# Reading an Interface: An Antibody Fv on a Colicin D Immunity Protein Domain

A lysine stands at the heart of this site, on a helical face where acidic, basic and oily side chains lie close together. The target is the bacterial Colicin D immunity protein domain-containing protein. The binder is an antibody Fv, a heavy and a light variable domain.

Target sequence: MNLNEFKDCLAKIRENKENRAAQVQNFQNKIWNDEFDNMPENEKEILRTLAYDLDYYEPAQELRSEDPSYYGDERLVLEIEKVLSLL

Starting design, heavy then light chain: VH: QVQLQQSGAELVKPGASVKLSCKASGYDFTKSIIYWVKQRPGQGLEWIGEILPSEGITNFNEKFKSKATLTVDKSSSTAYMQLSSLTSEDSAVYYCTRLSNDDYWGQGTLVTVSA VL: DIQMTQSPASLSVSVGETVTITCRASENAGAFLAWYQQKQGKSPQLLVYAASKLADGVPSRFSGSGSGTQYSLKINSLQSEDFGSYYCQHTSGSTMTFGGGTKLEIK

Predicted complex (target, then binder):
Amino acid sequence: MNLNEFKDCLAKIRENKENRAAQVQNFQNKIWNDEFDNMPENEKEILRTLAYDLDYYEPAQELRSEDPSYYGDERLVLEIEKVLSLL
Amino acid sequence: QVQLQQSGAELVKPGASVKLSCKASGYDFTKSIIYWVKQRPGQGLEWIGEILPSEGITNFNEKFKSKATLTVDKSSSTAYMQLSSLTSEDSAVYYCTRLSNDDYWGQGTLVTVSA
Amino acid sequence: DIQMTQSPASLSVSVGETVTITCRASENAGAFLAWYQQKQGKSPQLLVYAASKLADGVPSRFSGSGSGTQYSLKINSLQSEDFGSYYCQHTSGSTMTFGGGTKLEIK
Repeated sequence: MNLNEFKDCLAKIRENKENRAAQVQNFQNKIWNDEFDNMPENEKEILRTLAYDLDYYEPAQELRSEDPSYYGDERLVLEIEKVLSLL
Repeated sequence: QVQLQQSGAELVKPGASVKLSCKASGYDFTKSIIYWVKQRPGQGLEWIGEILPSEGITNFNEKFKSKATLTVDKSSSTAYMQLSSLTSEDSAVYYCTRLSNDDYWGQGTLVTVSA
Repeated sequence: DIQMTQSPASLSVSVGETVTITCRASENAGAFLAWYQQKQGKSPQLLVYAASKLADGVPSRFSGSGSGTQYSLKINSLQSEDFGSYYCQHTSGSTMTFGGGTKLEIK
């Protein structure tokens, strides 16, 4: 995927509440599988940093109560917006 | 062309509240997070909190969670911060800014808390 | 929350010299590290974002580098307009943390 395709992917996750968890996993899988197309190293590092942080995204509130480092949809939206502002 | 225009200086008594404004222009106000930053005279920068205008989602530095309230008016593209129960420790310049790769900060609002 | 330890706190240098300011994060800060310049009585101005990307309009004598817990801002061939305060800033998740600042004075 090129940079614009990653930006579109993140924008859809930010805007679409349905299937967010699956979309987040799909994004992470592309990062972990190194599926970058002619992407500069700095942009890769931004996306990898986000993919790392998304390991703590858990939409089910009951699963978050055991560990306060996990976060829900509101913080996810903030995380994605911060990354889109930097790309 | 992006502008964040902040309200004018405030002189207030201890125990009062003040509401500061940050009017945005030149971009889609609803899609960018607005941050608020405190700077005491001669001191560094301290993050207060943030708001996403489209949904009203907020997050705060724990130090300011009971001090600051963040709101927006989407129709006027204006973000607000209310500071409550003012003390001399709240005397500072307060900035609004948006996070982006093209950088923009408001000009700052001086708040002076004086008996 | 990540703490940012910035050094030196102040520096007095001559025009034409090369300056390096450092910022140490208490844990891995990744790519979410920025550098700001603040001149007396003015708002901060972005110099570097994403650790090493120069903001639009910033002179090429400025550069950012680093990863993990160690980051640097370098100013080559210092100009008289470069005096002021410099801050590193980390944004991670929903939080934002500033370094303590470096006051750069021109001899």

Binder residues carry the prefix H: or L:, and residues without a prefix belong to the target. Numbering runs sequentially along each chain, not by an antibody scheme.

The lysine is Lys82. In the starting model H:Glu50 forms a salt bridge with it, while H:Ile33, H:Tyr35 and H:Leu99 lie against it. H:Ile57 covers Glu74, Val77 and Leu78. The light chain reaches Asn42, Glu43, Glu45 and Ile46 at one end, and Arg75 and Glu79 at the other.

Every structure and outcome here is computed: a prediction model's interface score, not a laboratory assay, sets each label. Each step states the swap first, so pause there and guess.

## Step 1: L:K53R

L:Lys53 sits in CDR-L2, resting on Asn42 and pairing its positive charge with Glu43. The swap to arginine keeps that charge.

For the L:K53R variant, predicted affinity for the target relative to the running best stays about level, so the starting design remains the running best. L:Arg53 keeps both contacts, though the backbone hydrogen bond from L:Ala50 to Asn42 disappears. Probably either basic side chain can satisfy Glu43.

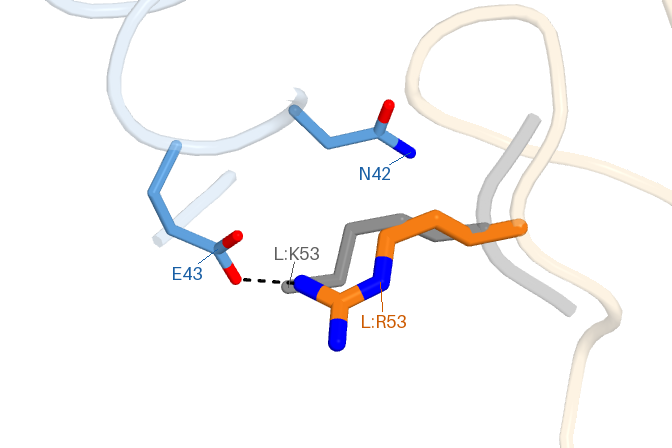
Close-up of L:K53R with target residues Asn42 and Glu43; the old side chain is gray, the new one orange and the target's residues blue. Each close-up shows one of several predicted models, with close polar atoms joined by dashes; the discussion ignores those that don't recur across predictions.

## Step 2: H:I33K

H:Ile33, in CDR-H1, lies against Leu78, Glu81 and Lys82. The swap replaces an oily side chain with a charged one.

Against the target, the H:I33K variant is predicted to perform far worse than the running best, which stays unchanged. The model cannot place H:Lys33 reliably. A likely reason is that a positive charge suits neither oily Leu78 nor the like-charged Lys82, even with Glu81 nearby.

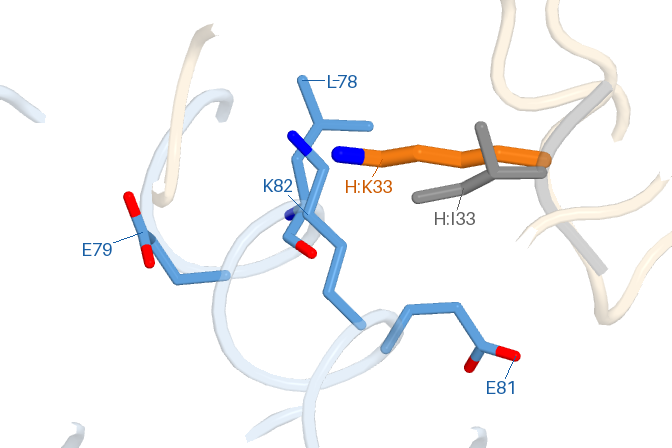
Close-up of H:I33K, the variant laid onto the earlier design's pose, with Leu78, Glu79, Glu81 and Lys82.

## Step 3: H:L52M

H:Leu52, in CDR-H2, only grazes Val77 and Leu78. Methionine is also oily, but longer and more flexible.

H:L52M — predicted call: worse. The swap is not carried forward. The new side chain has no reliable placement, and the contacts do not say why so mild a change costs anything.

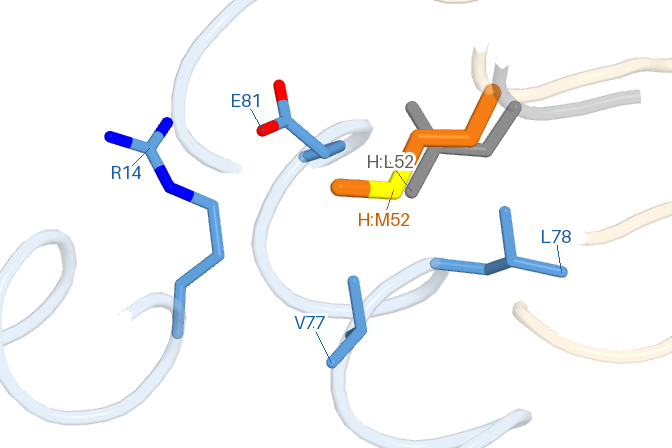
Close-up of H:L52M with Arg14, Val77, Leu78 and Glu81.

## Step 4: L:S94I

L:Ser94 is a small polar residue in CDR-L3, lying against Arg75. Isoleucine brings more bulk and more oil.

L:S94I has about no predicted effect on binding, and the running best stays. L:Ile94 keeps Arg75 and adds Tyr71. Meanwhile H:Leu99 leaves Ser85, and L:Ala50 loses its backbone hydrogen bond to Asn42. Those losses may offset the extra surface.

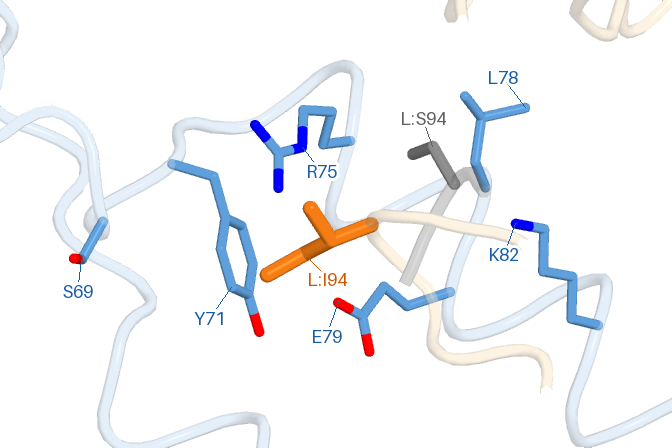
Close-up of L:S94I with Ser69, Tyr71, Arg75, Leu78, Glu79 and Lys82.

## Step 5: H:S32H

H:Ser32, in CDR-H1, does little more than brush Glu81. Histidine is larger and aromatic.

For the H:S32H variant, predicted affinity relative to the running best rises, and this design becomes the new running best. Yet H:His32 makes no steady contact with the target. Elsewhere H:Ser100 now rests on Ser85, while H:Leu99 gives up Lys82 and Ser85. These contacts do not account for the gain.

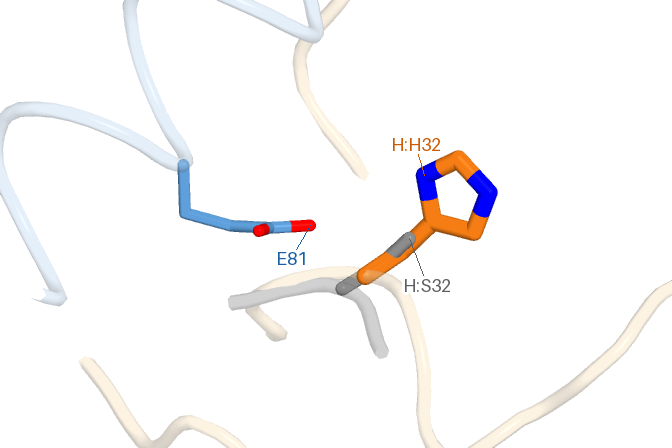
Close-up of H:S32H with Glu81.

## Step 6: L:S94E

Back at L:Ser94, the serine touches Arg75 and its backbone hydrogen-bonds to Glu79. The swap puts an acid beside that arginine.

Against the target, the L:S94E variant is predicted to perform worse than the running best, so it is dropped. L:Glu94 does form a salt bridge with Arg75, but the backbone bond to Glu79 is gone, as is L:Ala31's to Thr49. A new negative charge near acidic Glu79 may cost more than the salt bridge returns.

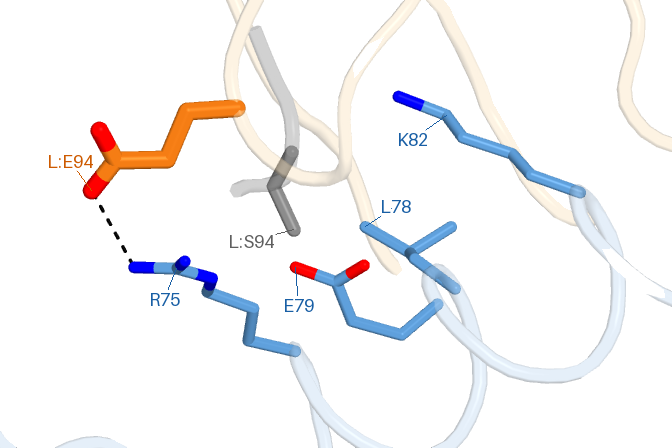
Close-up of L:S94E with Arg75, Leu78, Glu79 and Lys82.

## Step 7: H:K31D with L:A31F

Two swaps arrive together. H:Lys31, in CDR-H1, lightly touches Glu81. L:Ala31, in CDR-L1, lies against Glu45 and Ile46, with a backbone hydrogen bond to Thr49.

H:K31D with L:A31F — predicted call: worse. The running best is kept. H:Asp31 still grazes Glu81, now acid beside acid, while L:Phe31 keeps Glu45 but loses Ile46 and the Thr49 bond. H:Ser100 and L:Lys53 also lose their contacts with Ser85 and Asn42. The pair cannot tell us which swap does the harm.

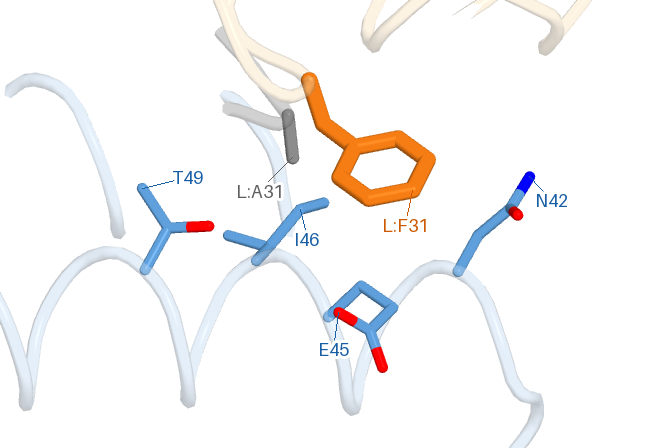
Close-up of L:A31F with Asn42, Glu45, Ile46 and Thr49.

## Step 8: H:L52E with L:G93T

In the running best, H:Leu52 lies against Glu81, and L:Gly93, in CDR-L3, offers Glu79 a backbone hydrogen bond. One swap adds an acid, the other a branched side chain.

H:L52E with L:G93T is predicted to weaken binding greatly, and the running best stands. Neither new residue is placed reliably. Repulsion between H:Glu52 and Glu81 is a plausible contributor, but the two effects cannot be separated.

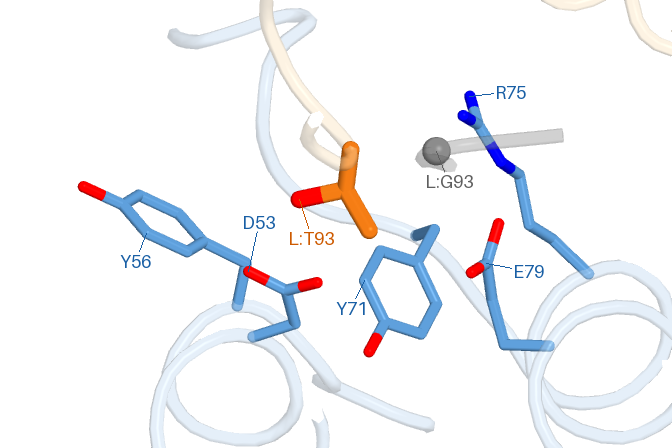
Close-up of L:G93T with Asp53, Tyr56, Tyr71, Arg75 and Glu79.

## Step 9: H:L99M with L:S92F

H:Leu99, in CDR-H3, skims Ser85. L:Ser92, in CDR-L3, skims Glu79. The swaps bring in methionine and a large aromatic ring.

For the H:L99M with L:S92F variant, predicted affinity relative to the running best rises by a large margin, and the pair is carried forward as the new running best. H:Met99 still only skims Ser85. L:Phe92, however, now covers Leu50, Asp53, Glu79 and Val83, and L:Met96 settles on Lys82, although L:Ala31's bond to Thr49 is lost. The ring's new oily contact is a likely source of the gain, but the swaps are not tested apart.

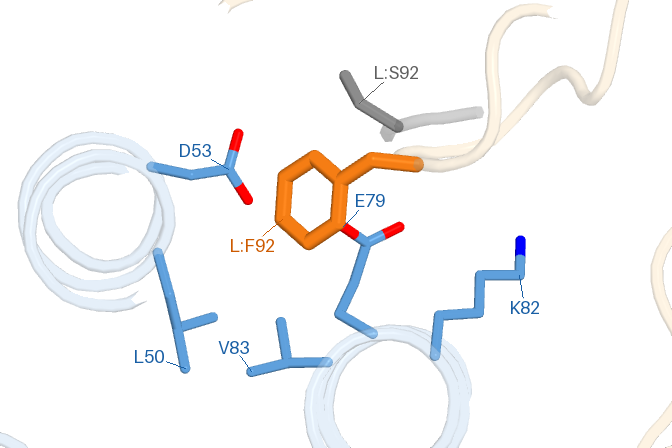
Close-up of L:S92F with Leu50, Asp53, Glu79, Lys82 and Val83.

## Step 10: H:N101K

H:Asn101, in CDR-H3, is tied to Ser85 backbone to backbone. The swap gives it a long, positive side chain.

Against the target, the H:N101K variant is predicted to perform about on par with the running best, which is retained. The backbone bond survives, and H:Lys101 adds contact with Leu87 and a hydrogen bond to its backbone. H:Leu52 loses Glu81, which may cancel the benefit.

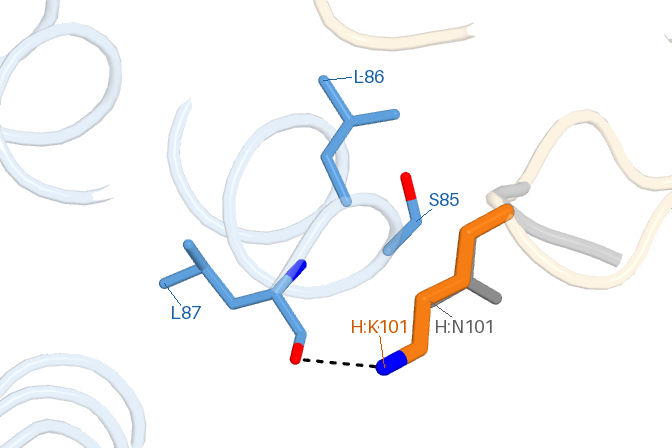
Close-up of H:N101K with Ser85, Leu86 and Leu87.

## Step 11: L:Y49F

L:Tyr49, a framework residue, lies against Leu86. Phenylalanine keeps the ring and removes the hydroxyl.

L:Y49F — predicted call: about no difference. The running best stays. L:Phe49 makes the same contact with Leu86, which suggests that the ring matters here more than the hydroxyl.

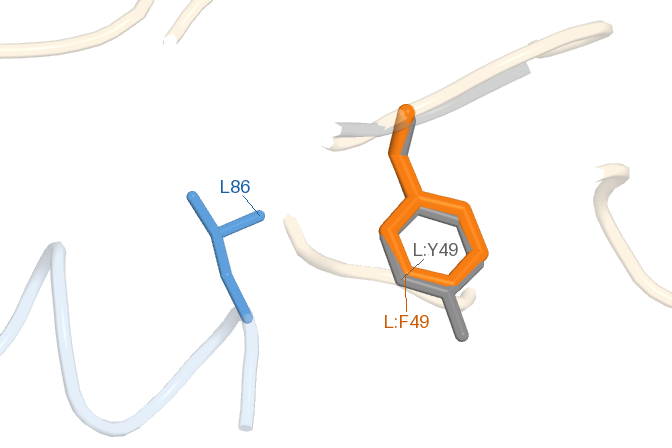
Close-up of L:Y49F with Leu86.

## Step 12: H:N101D

H:Asn101 returns, still holding Ser85 through its backbone. This time the new side chain is similar in size but negatively charged.

H:N101D is predicted to weaken binding, so it is not kept. H:Asp101 merely skims Ser85 and Leu86. The missing backbone bond, which lysine preserves at this position, is the likeliest reason.

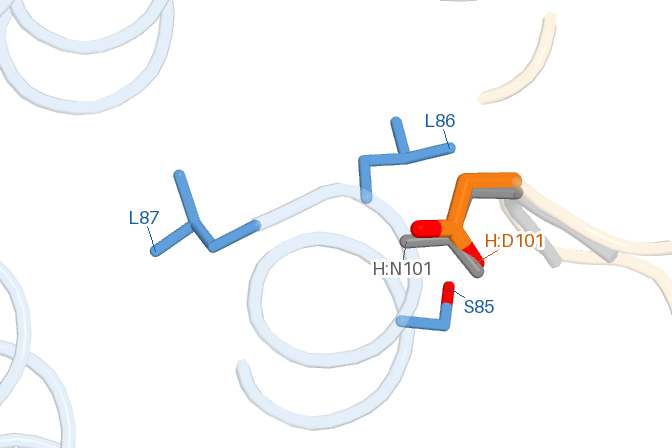
Close-up of H:N101D with Ser85, Leu86 and Leu87.

## Step 13: H:N59Q

H:Asn59, in CDR-H2, lightly touches Leu78 and Lys82. Glutamine has the same polar group on a longer chain.

For the H:N59Q variant, predicted affinity relative to the running best stays about level, and nothing changes hands. H:Gln59 sits more firmly against Leu78, but a polar side chain probably gains little from an oily neighbor.

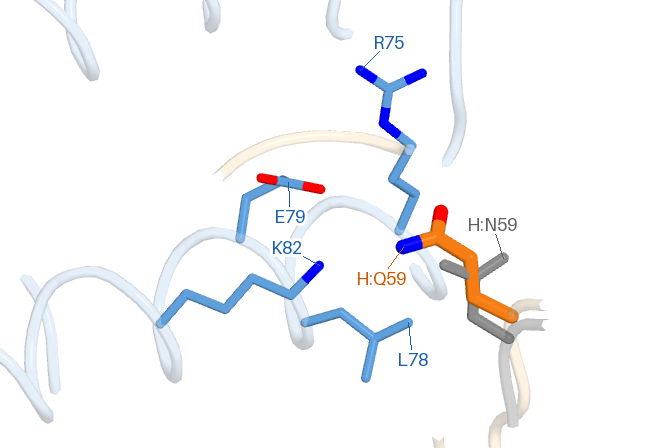
Close-up of H:N59Q with Arg75, Leu78, Glu79 and Lys82.

## Step 14: H:Y35L with L:K53W

H:Tyr35, in CDR-H1, now only brushes Lys82. L:Lys53 rests on Asn42 and pairs with Glu43. Both are exchanged for oily residues.

Against the target, the H:Y35L with L:K53W variant is predicted to perform about on par with the running best, which remains. H:Leu35 has no steady contact. L:Trp53 loses the salt bridge but lies across Asn42 and Glu43, and its broad surface may compensate. Elsewhere H:Met99 gains Lys82, H:Glu50 gains Leu78 but nears like-charged Glu79, and H:Ser100 leaves Ser85.

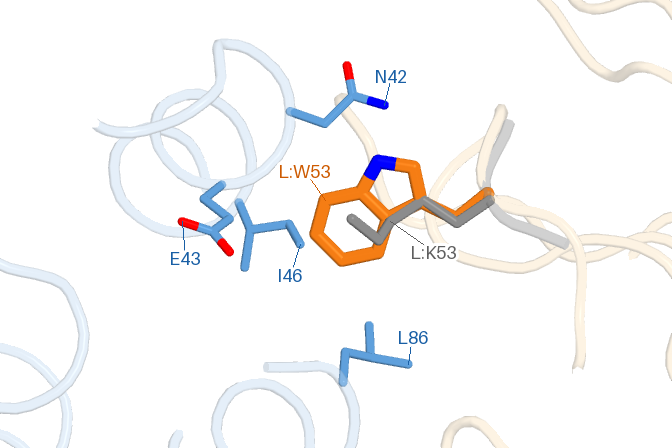
Close-up of L:K53W with Asn42, Glu43, Ile46 and Leu86.

## Step 15: L:A31W

L:Ala31 rests on Glu45 and Ile46. Here it alone is swapped, for the bulkiest aromatic.

L:A31W — predicted call: worse. The running best holds. L:Trp31 touches Asn42 and Glu45 but not Ile46, and L:Ala50 loses its backbone bond to Asn42. The ring is probably too large for this spot.

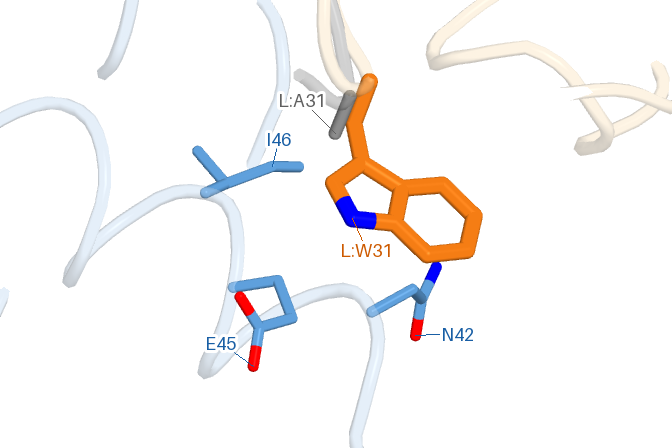
Close-up of L:A31W with Asn42, Glu45 and Ile46.

## Step 16: H:L52I with L:S52V

H:Leu52 lies against Glu81, while L:Ser52, in CDR-L2, grazes Asn42. Both receive branched, oily side chains.

H:L52I with L:S52V is predicted to weaken binding greatly, and it is set aside. The whole pose shifts: H:Ile52 moves to Arg75, and H:Glu50 trades its salt bridge with Lys82 for one with Arg75. H:Ile33 loses Glu81 and Lys82. New bonds from H:Asn101 to Ser85 and L:Ala31 to Thr49 do not make up for this. Losing the Lys82 pairing may be part of the cost, but neither swap can be blamed alone.

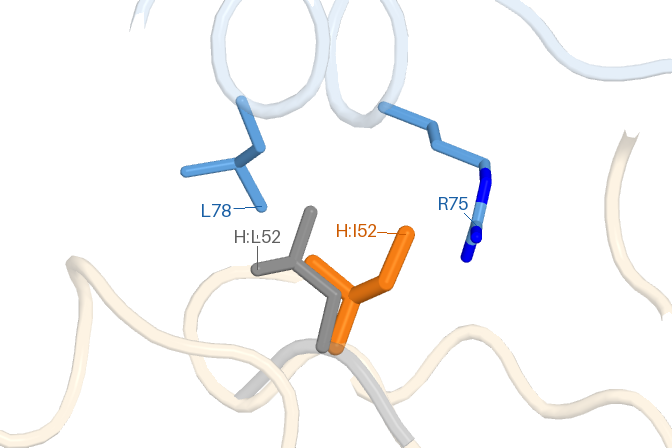
Close-up of H:L52I, the old binder laid onto the new pose, with Arg75 and Leu78.

## Step 17: H:Y35R with L:G93A

H:Tyr35 brushes Lys82, and L:Gly93 makes backbone hydrogen bonds to Glu79 and Lys82. One swap adds a positive charge, the other a single methyl group.

For the H:Y35R with L:G93A variant, predicted affinity relative to the running best falls sharply, so the running best stays. L:Ala93 keeps both bonds, whereas H:Arg35 sits near like-charged Lys82. Repulsion there is a reasonable suspect, though the pair leaves it unproven. H:Met99 gains Lys82 and Leu86, and H:Ser100 loses Ser85.

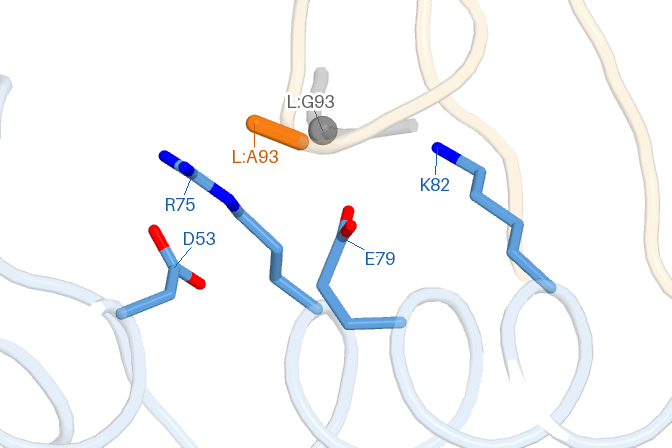
Close-up of L:G93A with Asp53, Arg75, Glu79 and Lys82.

## Step 18: L:A31P

L:Ala31 lies against Glu45 and Ile46 once more. Proline is compact and stiffens the backbone.

Against the target, the L:A31P variant is predicted to perform better than the running best, and it becomes the new one. L:Pro31 touches the same two residues, so the contacts do not explain the gain; a stiffer loop is one possibility.

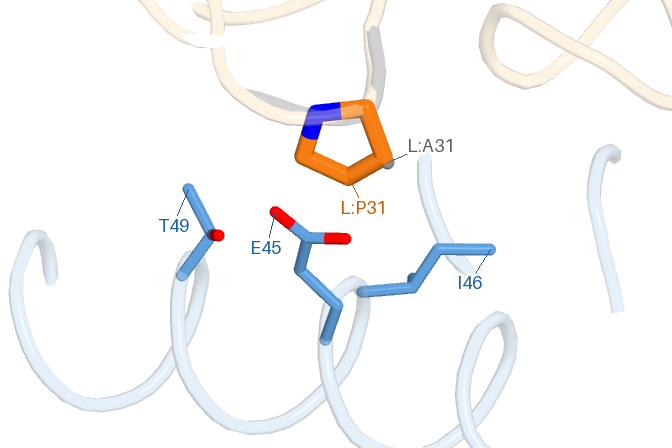
Close-up of L:A31P with Glu45, Ile46 and Thr49.

## The design that results

The overall best carries H:S32H, H:L99M, L:S92F and L:A31P, and is predicted to be far better than the start.

Final design, heavy then light chain: VH: QVQLQQSGAELVKPGASVKLSCKASGYDFTKHIIYWVKQRPGQGLEWIGEILPSEGITNFNEKFKSKATLTVDKSSSTAYMQLSSLTSEDSAVYYCTRMSNDDYWGQGTLVTVSA VL: DIQMTQSPASLSVSVGETVTITCRASENAGPFLAWYQQKQGKSPQLLVYAASKLADGVPSRFSGSGSGTQYSLKINSLQSEDFGSYYCQHTFGSTMTFGGGTKLEIK

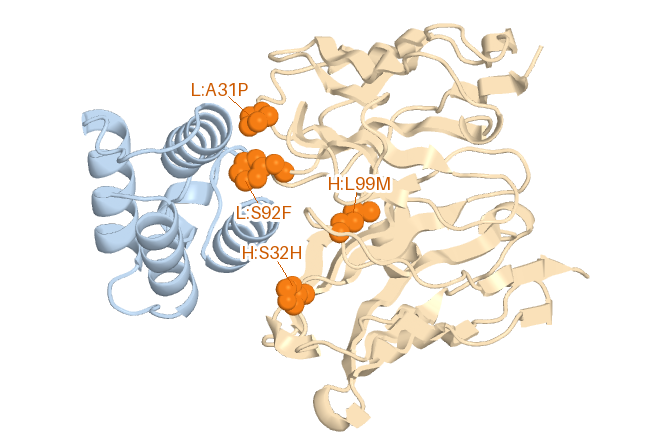
The whole final complex, target pale blue and binder pale orange, with the side chains that differ from the start as orange spheres.

## What this target wants from a binder

The predictions favor an acid at H:50 to meet Lys82, although that residue is never swapped directly. Around it they favor oily side chains: isoleucine at H:33, where lysine fares far worse, and leucine at H:52. Methionine alone is worse at H:52, while glutamate and isoleucine fail there only in pairs. H:Ile57, untested, covers Glu74, Val77 and Leu78.

On the light chain, an aromatic at L:92 reaches Leu50 and Val83, though it shares its credit with H:Met99. L:31 favors something compact: proline beats alanine, tryptophan is worse, and phenylalanine is worse in a pair. L:49 accepts either tyrosine or phenylalanine against Leu86.

Other positions are more forgiving. L:53 takes lysine or arginine beside Glu43, and tryptophan holds level in a pair. H:59 accepts asparagine or glutamine. H:101 tolerates lysine but not aspartate, so its backbone bond to Ser85 looks worth protecting. L:94 accepts serine or isoleucine, but not glutamate, despite Arg75.

Be wary, then, of positive charge near Lys82, of acids near Glu79 and Glu81, and of bulk at L:31. Treat L:Gly93 with caution too: both of its swaps sit in pairs that fare far worse, so its own role stays open. So does the reason H:His32 helps.